The starting design was an antibody Fv set against a largely helical face of a putative thioesterase domain-containing protein from Neisseria chenwenguii, with its light chain making most of the contacts. All structures, gains, losses and ties described here came from computation, and none was measured.

Target sequence: MNADTVCAQILQDALLRYIPAVRTLGIRVLTADPRSVSLLLPLAENANHHTLFGGSSALAATLCGWAMTHLLCPDADGNIVIQNSKIRYLRPAFSDGTVSARITDEAAVAQFHEDFVTKGKAKIDIAVEIRSGGELATAFEGRYVALKR

Starting design: VH: DVQLQESGPSLVKPSQTLSLTCSVTGDTKKVKRVSWIRKFPGNRLEYMGYVRDDGYTLYNPSLKSRISITRDTSKNQYYLDLNSVTTEDTATYYCANISSDYWGQGTLVTVSA VL: DIVLTQSPATLSVTPGNSVSLSCRASQSFLLLGHWYQQKSHESPRLLIKYAKTRMSGIPSRFRGRGRGTRFRLSINSVETEDFGMYFCQQNFFGRSTFGGGTKLEIK

The predicted pose of the binder on its target:
């Protein structure tokens, strides 16, 4: 069993514990590592007129950014909230959504960690995409706040 | 400030259960999680697992079949049970709140016939 | 599981000289590596969190850096109080692991 599989299972368990709506919407973690997260947003539980419901897309994107922040800051122990967000619905999604976030800005992560250690509170901006059938369907940006418990 | 202190037997026979208590005093409401860590004779540290104040536990997979970490919030006590011990479980056992860097003094437990 | 490999196992140094301790993770991490010091008959003490953030009260001669799978702890101008064991640690969703340790001893 590789570390990506173990990481995804650990993250799935955390999401179900902290955010029970994950179970109701059928959202599953596909991959997770310290730099990236991808989730499955199943169409069957989240359809509106045969496409992904925009509300479910917004929730899944919000959750993905939350999950990425949780990966970056385990010490917050799930005490993570979103401060603001922006979402754009670019095209209909006719199949299951792949919801993904990736962090490449090392300076932002370093500042985030320093703020958390020194102030007990840190903010980070996370971009999230939803793809369906390989096509970009939804673009999302969120600002997340991690707080020491 | 917060103080953690381990207590329990210093000698346990093979195949028995090693049981330790972590008592937390001081500003106990700052302790949201208690972890158990052990140090083997060769100075190797092993993280064993934790329990949160809401009862959630996470265990090192290498110990998952043998370990139980529990709590009694009314007594501010946290418990480690390690089943079916062998001489390889001889170590100094620490309880800690890792996030705030509070550690107990450690207690040496020897597993010997 | 994630394995942390520390090197060297023992590092002998004359006080006043500088040293660097190395920790390599079996998998990549975004600044999640941590450094602990443990002196004889004492509990571990956190020095550096998230690869480079020094904890309150830790002297500036301790500096951490690292990225991906490689982390380093530097001690500039080692003092006699610095001798002891040093461990790198990662906490990946509460699945925490420690490196095997580096013993810093007087030359």
């Amino acid at each position: 069993m590789n570390a990506d599989t173990v990481c995804a299972q650990i993250l799935q368990d955390a999401l179900l514990r902290y955010i029970p709506a994950v179970r109701t919407l059928g959202i599953r973690v596909l991959t997770a590592d310290p730099r990236s997260v991808s989730l499955l947003l199943p169409l069957a539980e989240n359809a509106n007129h045969h496409t992904l419901f925009g509300g479910s897309s917004a929730l899944a994107a919000t959750l993905c950014g939350w999950a990425m922040t949780h990966l970056l800051c385990p010490d917050a122990d799930g005490n993570i909230v979103i401060q603001n967000s922006k979402i754009r619905y670019l095209r209909p999604a006719f199949s299951d959504g792949t919801v993904s976030a990736r962090i490449t800005d090392e300076a932002a992560v370093a500042q985030f960690h320093e703020d958390f250690v020194t102030k007990g509170k840190a903010k980070i901006d996370i971009a999230v995409e939803i793809r369906s059938g390989g096509e970009l369907a939804t673009a999302f940006e969120g600002r997340y706040v991690a707080l020491k418990r | 400030d917060v103080q953690l202190q381990e207590s329990g037997p210093s000698l346990v026979k093979p195949s028995q259960t090693l049981s330790l208590t972590c008592s937390v005093t001081g500003d106990t409401k700052k302790v949201k999680r208690v972890s158990w860590i052990r140090k083997f004779p060769g100075n190797r540290l092993e993280y064993m697992g934790y329990v949160r104040d809401d009862g959630y536990t996470l265990y090192n997979p290498s110990l998952k079949s043998r370990i139980s970490i529990t709590r009694d919030t009314s007594k501010n006590q946290y418990y480690l049970d390690l089943n079916s011990v062998t001489t390889e479980d001889t170590a100094t056992y620490y309880c800690a709140n890792i996030s705030s860097d509070y550690w107990g003094q450690g207690t040496l437990v020897t597993v010997s016939a | 599981d994630i394995v942390l490999t520390q090197s060297p196992a023992t590092l002998s140094v004359t006080p006043g000289n500088s040293v660097s301790l190395s920790c390599r993770a079996s998998q990549s991490f975004l600044l999640l590596g941590h450094w602990y010091q443990q002196k004889s008959h004492e509990s571990p003490r956190l020095l550096i969190k998230y690869a480079k953030t020094r904890m309150s009260g830790i002297p500036s001669r301790f500096r951490g850096r690292g990225r991906g799978t490689r982390f380093r702890l530097s001690i500039n101008s080692v003092e006699t109080e610095d001798f002891g064991m040093y461990f790198c640690q990662q906490n990946f969703f509460g699945r925490s692991t420690f490196g095997g340790g580096t013993k810093l001893e007087i030359k």

Residues are numbered sequentially along each chain, without an antibody scheme, and the binder's are marked heavy or light. Light Phe92 and Phe93 rested on a hydrophobic patch around target Cys7, Ile10 and Leu71. Light Lys49 and Tyr50 engaged target Asp75 and Val117, while heavy Arg33 and Arg52 formed salt bridges with target Asp77.

The first mutant combined heavy serine 100 to alanine with light leucine 32 to glutamine, tyrosine 50 to asparagine and phenylalanine 93 to arginine, and ranked far worse than the start. It could not be placed reliably. Light Tyr50 had hydrogen-bonded to target Asp75, and light Phe93 had covered target Ile10 and Leu71, so losing either ring could have been costly.

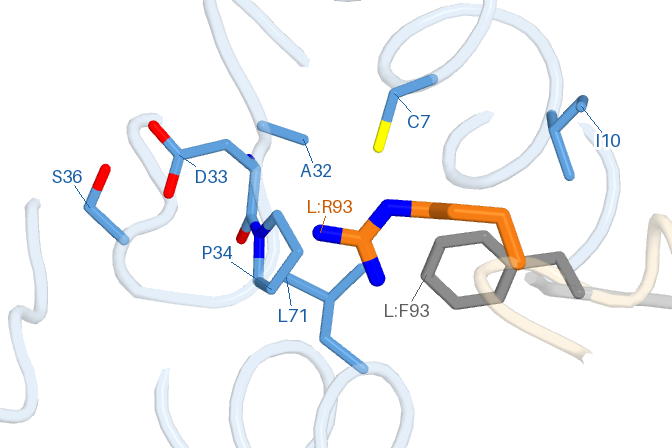
Light phenylalanine 93 to arginine, overlaid on the earlier pose, with the old side chain gray, the new one orange and target residues including Cys7, Ile10 and Leu71 blue. Dashes in these pictures mark polar contacts in a single prediction; some don't hold up in repeat predictions, and the text doesn't count them.

Heavy tyrosine 56 to serine came next, with light phenylalanine 29 to isoleucine, leucine 32 to phenylalanine and lysine 52 to alanine. The modelled interface deteriorated sharply. Heavy Tyr56 had leaned on target Arg17, while the other replaced residues had only grazed the target. Without a dependable pose, the cause stayed unclear.

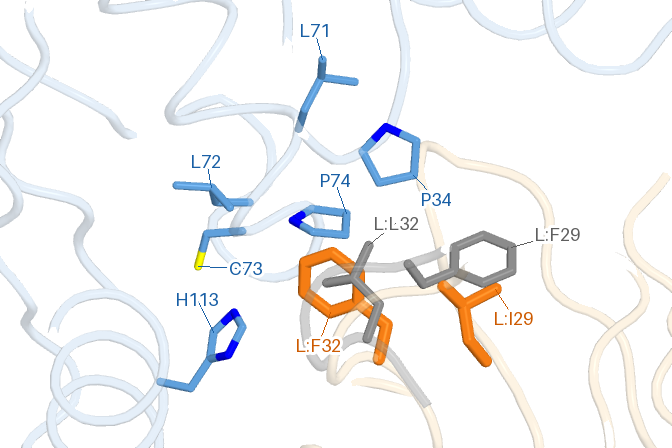
Light leucine 32 to phenylalanine and phenylalanine 29 to isoleucine, near target Pro34, Leu72 and Pro74.

With heavy lysine 32 to arginine and light leucine 30 to phenylalanine, the mutant ranked far better and became the best design so far. Light Leu30 had touched target Pro34, whereas the ring reached target Arg35, Leu72, Ile103, Glu106 and Val109. Heavy Arg32 stayed against target Arg149 despite their shared charge. Broader nonpolar packing plausibly helped, but neither edit was tested alone.

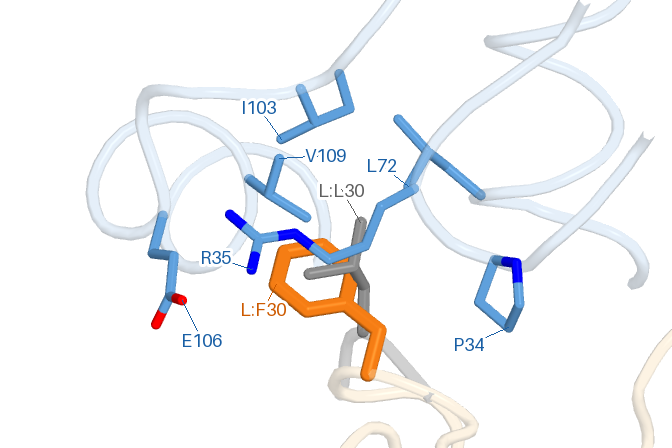
Light leucine 30 to phenylalanine, among target Arg35, Leu72, Ile103 and Val109.

Pairing heavy aspartate 54 to glutamate with light leucine 31 to glutamate gave a mutant that ranked worse. Light Glu31 formed a salt bridge with target Arg35 but gave up the leucine's packing on target Val109 and Ala110, and light Phe30 lost target Leu72, Ile103 and Glu106. Heavy Glu54 made no lasting contact. The new charge pair apparently did not repay the lost packing.

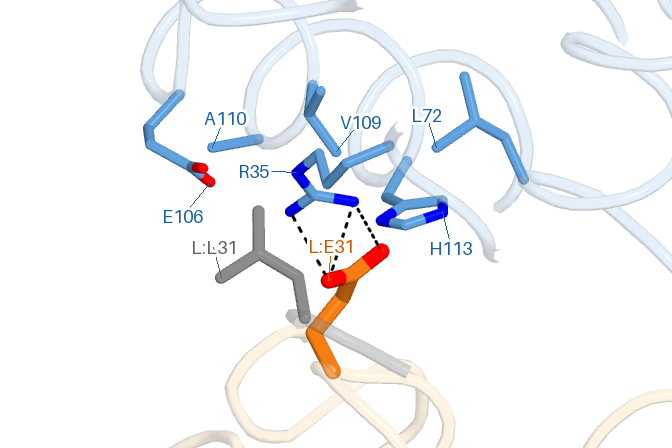
Light leucine 31 to glutamate, with target Arg35, Val109, Ala110 and His113.

After heavy arginine 32 to tryptophan and light phenylalanine 93 to lysine, the modelled interface deteriorated greatly. No trustworthy pose emerged. Light Phe93 had sat against target Ile10, Leu11 and Leu71, where burying a charge should be expensive, though tryptophan's bulk beside target Arg149 may also have mattered.

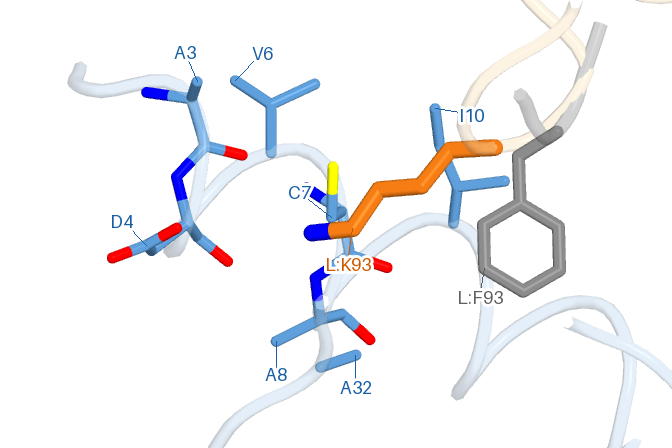
Light phenylalanine 93 to lysine, overlaid on the earlier pose near target Val6, Cys7 and Ile10.

A mutant carrying heavy tyrosine 56 to valine and light threonine 53 to serine, phenylalanine 92 to tyrosine and arginine 95 to lysine ranked far worse. Light Ser53 gained a hydrogen bond to target Glu114, but heavy Val56 and light Lys95 fell out of steady contact, and light Tyr92 traded the phenylalanine's partners for target Ile10. The whole binder shifted, and heavy Arg33 and Arg52 lost their salt bridges to target Asp77, which paired with heavy Arg32 instead.

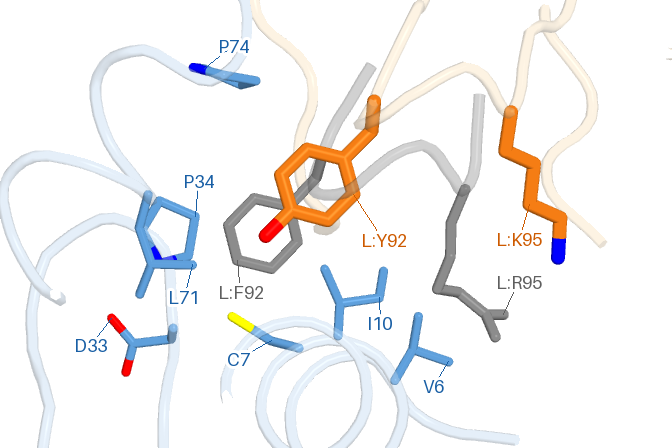
Light phenylalanine 92 to tyrosine and arginine 95 to lysine, with target Val6, Ile10, Pro34 and Leu71.

Heavy arginine 52 to serine and light threonine 53 to valine together improved the modelled interface, and both were kept. Valine, shaped like threonine but without the hydroxyl, extended the packing from target Val117 to His113 and Glu114. The serine gave up a salt bridge to target Asp77 and a hydrogen bond to target Tyr18, but removing a positive charge near target Arg17 may have compensated.

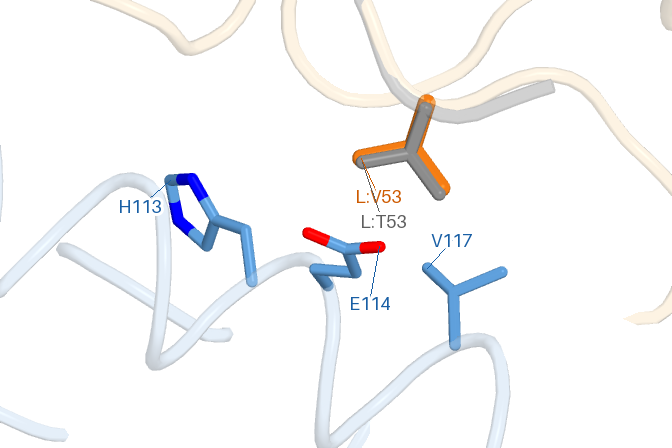
Light threonine 53 to valine, beside target His113, Glu114 and Val117.

Heavy serine 100 to glycine, with light leucine 31 to glycine, leucine 32 to asparagine and phenylalanine 93 to leucine, ranked about level and was not adopted. Light Leu93 kept the ring's partners, target Cys7, Ile10, Leu11 and Leu71, suggesting that aromaticity was dispensable there. Packing thinned at light positions 31 and 32, perhaps offset by a new hydrogen bond from heavy Arg33 to the backbone of target Pro74.

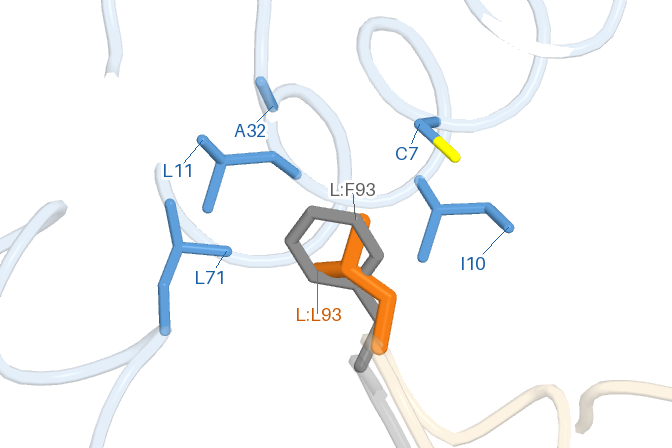
Light phenylalanine 93 to leucine, among target Cys7, Ile10, Leu11 and Leu71.

Heavy leucine 58 to phenylalanine plus light phenylalanine 30 to arginine ranked far worse. The arginine lost the ring's hydrophobic partners, target Leu72, Ile103 and Val109, and lay near target Arg102, where repulsion was likely. Heavy Phe58 also failed to keep the leucine's contact with target Ile10.

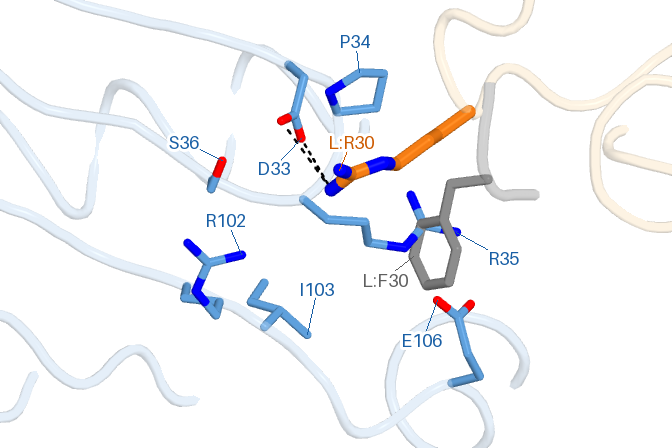
Light phenylalanine 30 to arginine, near target Pro34, Arg35 and Arg102.

Heavy serine 99 to threonine and light arginine 95 to isoleucine left the ranking essentially unchanged and were set aside. The threonine still touched target Asp75, without the serine's hydrogen bond. Light Arg95 had only brushed target Val6 and Ile10, so there was probably little to lose.

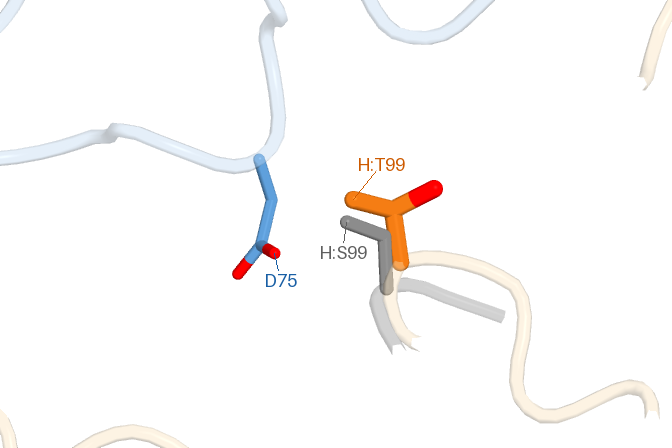
Heavy serine 99 to threonine, beside target Asp75.

The next mutant joined heavy lysine 29 to serine with light phenylalanine 29 to leucine, leucine 31 to tyrosine and phenylalanine 93 to leucine. It ranked better, becoming the best design so far. Light Tyr31 held target Val109 and Ala110 and added His113, while light Leu32 and Asn91 settled against target Pro74. The other edits left their own contacts unchanged, making the tyrosine a plausible but unproven contributor.

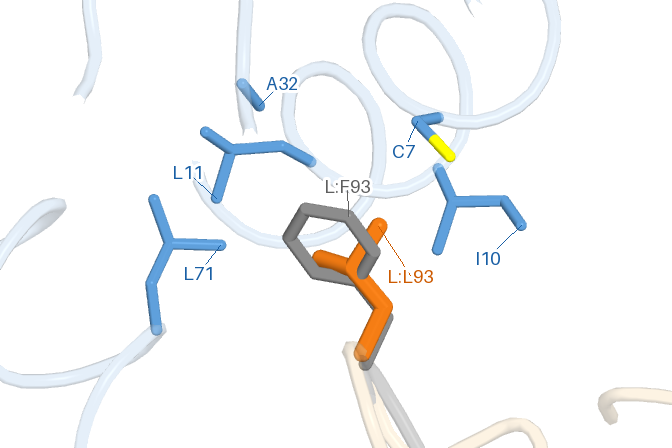
Light phenylalanine 93 to leucine, with target Cys7, Ile10, Leu11 and Leu71.

With heavy tyrosine 56 to lysine and heavy serine 100 to proline, the modelled interface held steady, and neither edit was kept. Lysine lay against target Arg17 as tyrosine had, presumably through its long hydrocarbon stem. Proline lost only a glancing contact with target Lys148.

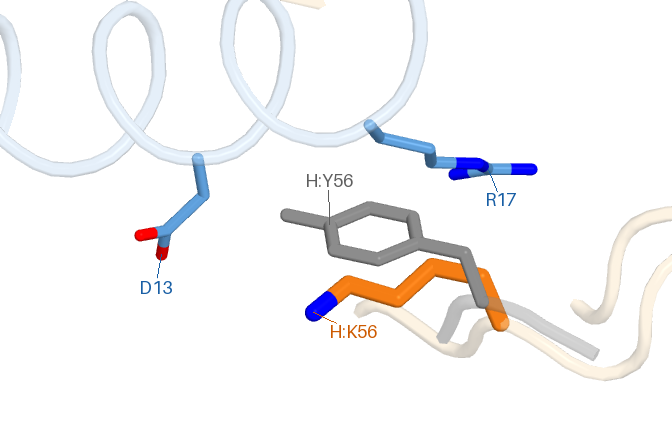
Heavy tyrosine 56 to lysine, near target Asp13 and Arg17.

Combining heavy tyrosine 56 to leucine with light leucine 32 to phenylalanine made the modelled interface deteriorate severely. Heavy Leu56 still met target Arg17, and light Phe32 touched target Pro34 as well as Pro74. But the binder moved, and light Phe30 came away from target Arg35 and Leu72. The larger side chain may have acted as a wedge.

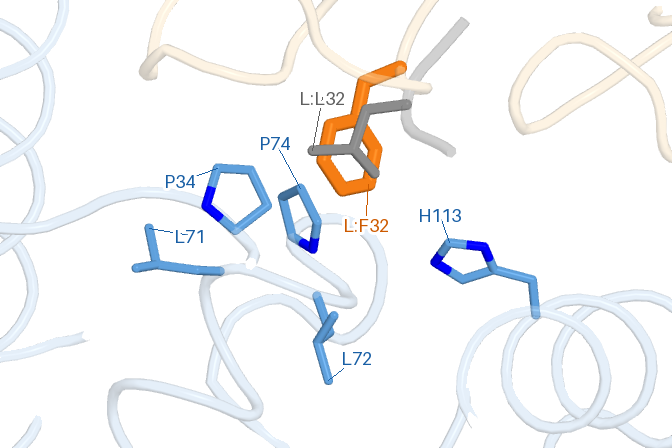
Light leucine 32 to phenylalanine, among target Pro34, Leu72 and Pro74.

Heavy serine 100 to asparagine with light phenylalanine 30 to leucine roughly tied with the best design so far, which stayed in place. Asparagine skimmed target Lys148 as serine had. Leucine lost target Leu72, Ile103 and Val109 while gaining Pro34. The contacts did not explain why this cost so little, a caution against crediting the earlier gain to the ring alone.

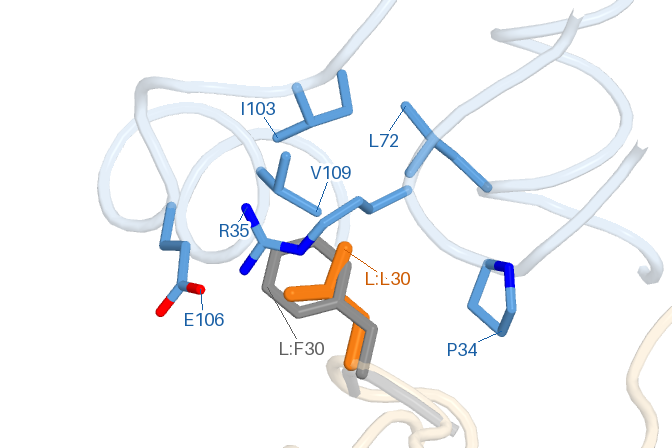
Light phenylalanine 30 to leucine, with target Pro34, Arg35, Leu72 and Glu106.

Heavy arginine 32 to lysine and serine 100 to proline, together with light leucine 29 to phenylalanine and leucine 32 to methionine, ranked worse. Light Met32 touched target Leu72 in addition to Pro74, and contacts at the other edited sites changed little. Elsewhere, light Tyr31 lost target Ala110, and heavy Ser99 and light Tyr50 lost packing against target Asp75, which may have outweighed the gains.

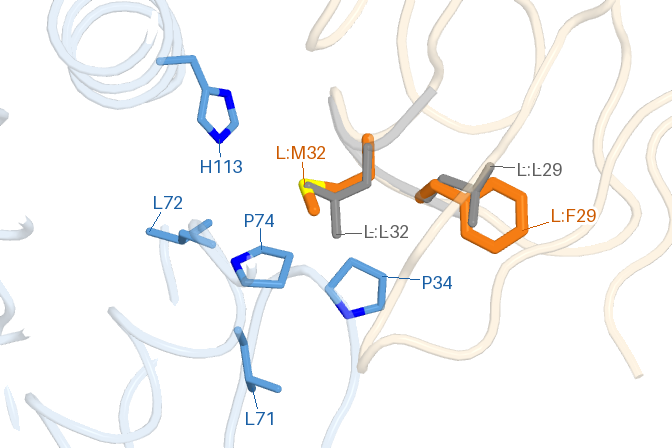
Light leucine 32 to methionine and leucine 29 to phenylalanine, near target Pro34, Leu72 and Pro74.

The best design overall was the mutant that introduced light Tyr31. It carried heavy Ser29, Arg32 and Ser52 and light Leu29, Phe30, Tyr31, Val53 and Leu93, and ranked far better than the start, with a confidently predicted interface.

Final design: VH: DVQLQESGPSLVKPSQTLSLTCSVTGDTSKVRRVSWIRKFPGNRLEYMGYVSDDGYTLYNPSLKSRISITRDTSKNQYYLDLNSVTTEDTATYYCANISSDYWGQGTLVTVSA VL: DIVLTQSPATLSVTPGNSVSLSCRASQSLFYLGHWYQQKSHESPRLLIKYAKVRMSGIPSRFRGRGRGTRFRLSINSVETEDFGMYFCQQNFLGRSTFGGGTKLEIK

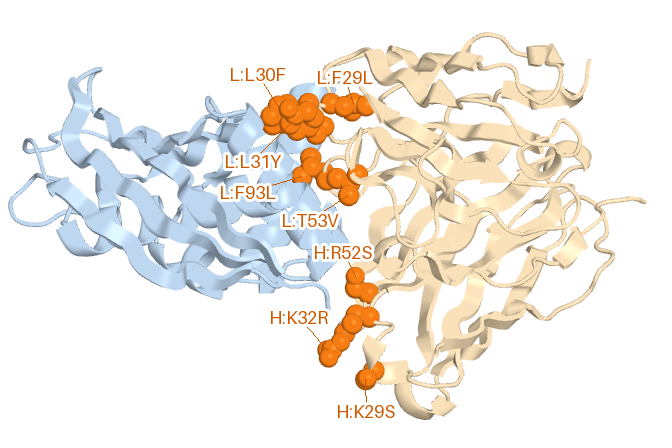
The whole final complex, with the target pale blue, the binder pale orange and side chains that differ from the start as orange spheres.

Against this target, the predictions favored broad hydrophobic packing by the light chain. That meant phenylalanine at light 92 and phenylalanine or leucine at light 93 on the patch around target Cys7 and Leu71, phenylalanine or leucine at light 30, and light Tyr31 and Val53 along the target helix from Val109 to Val117. Polar anchors completed the interface, with light Lys49, Tyr50 and Asn91 on target Asp75, heavy Arg33 on target Asp77, heavy Asp54 on target Arg17 and light Arg67 on target Glu106.

Because edits came in groups, the warnings are inferences. The predictions disfavored positive charge at light 30 or 93, glutamate at light 31, phenylalanine or longer chains in place of light Leu32, and replacing heavy Arg32. At heavy 56, only tyrosine and lysine appeared in designs that held their rank. Above all, they favored new contacts that left the pose and the neighbouring packing intact.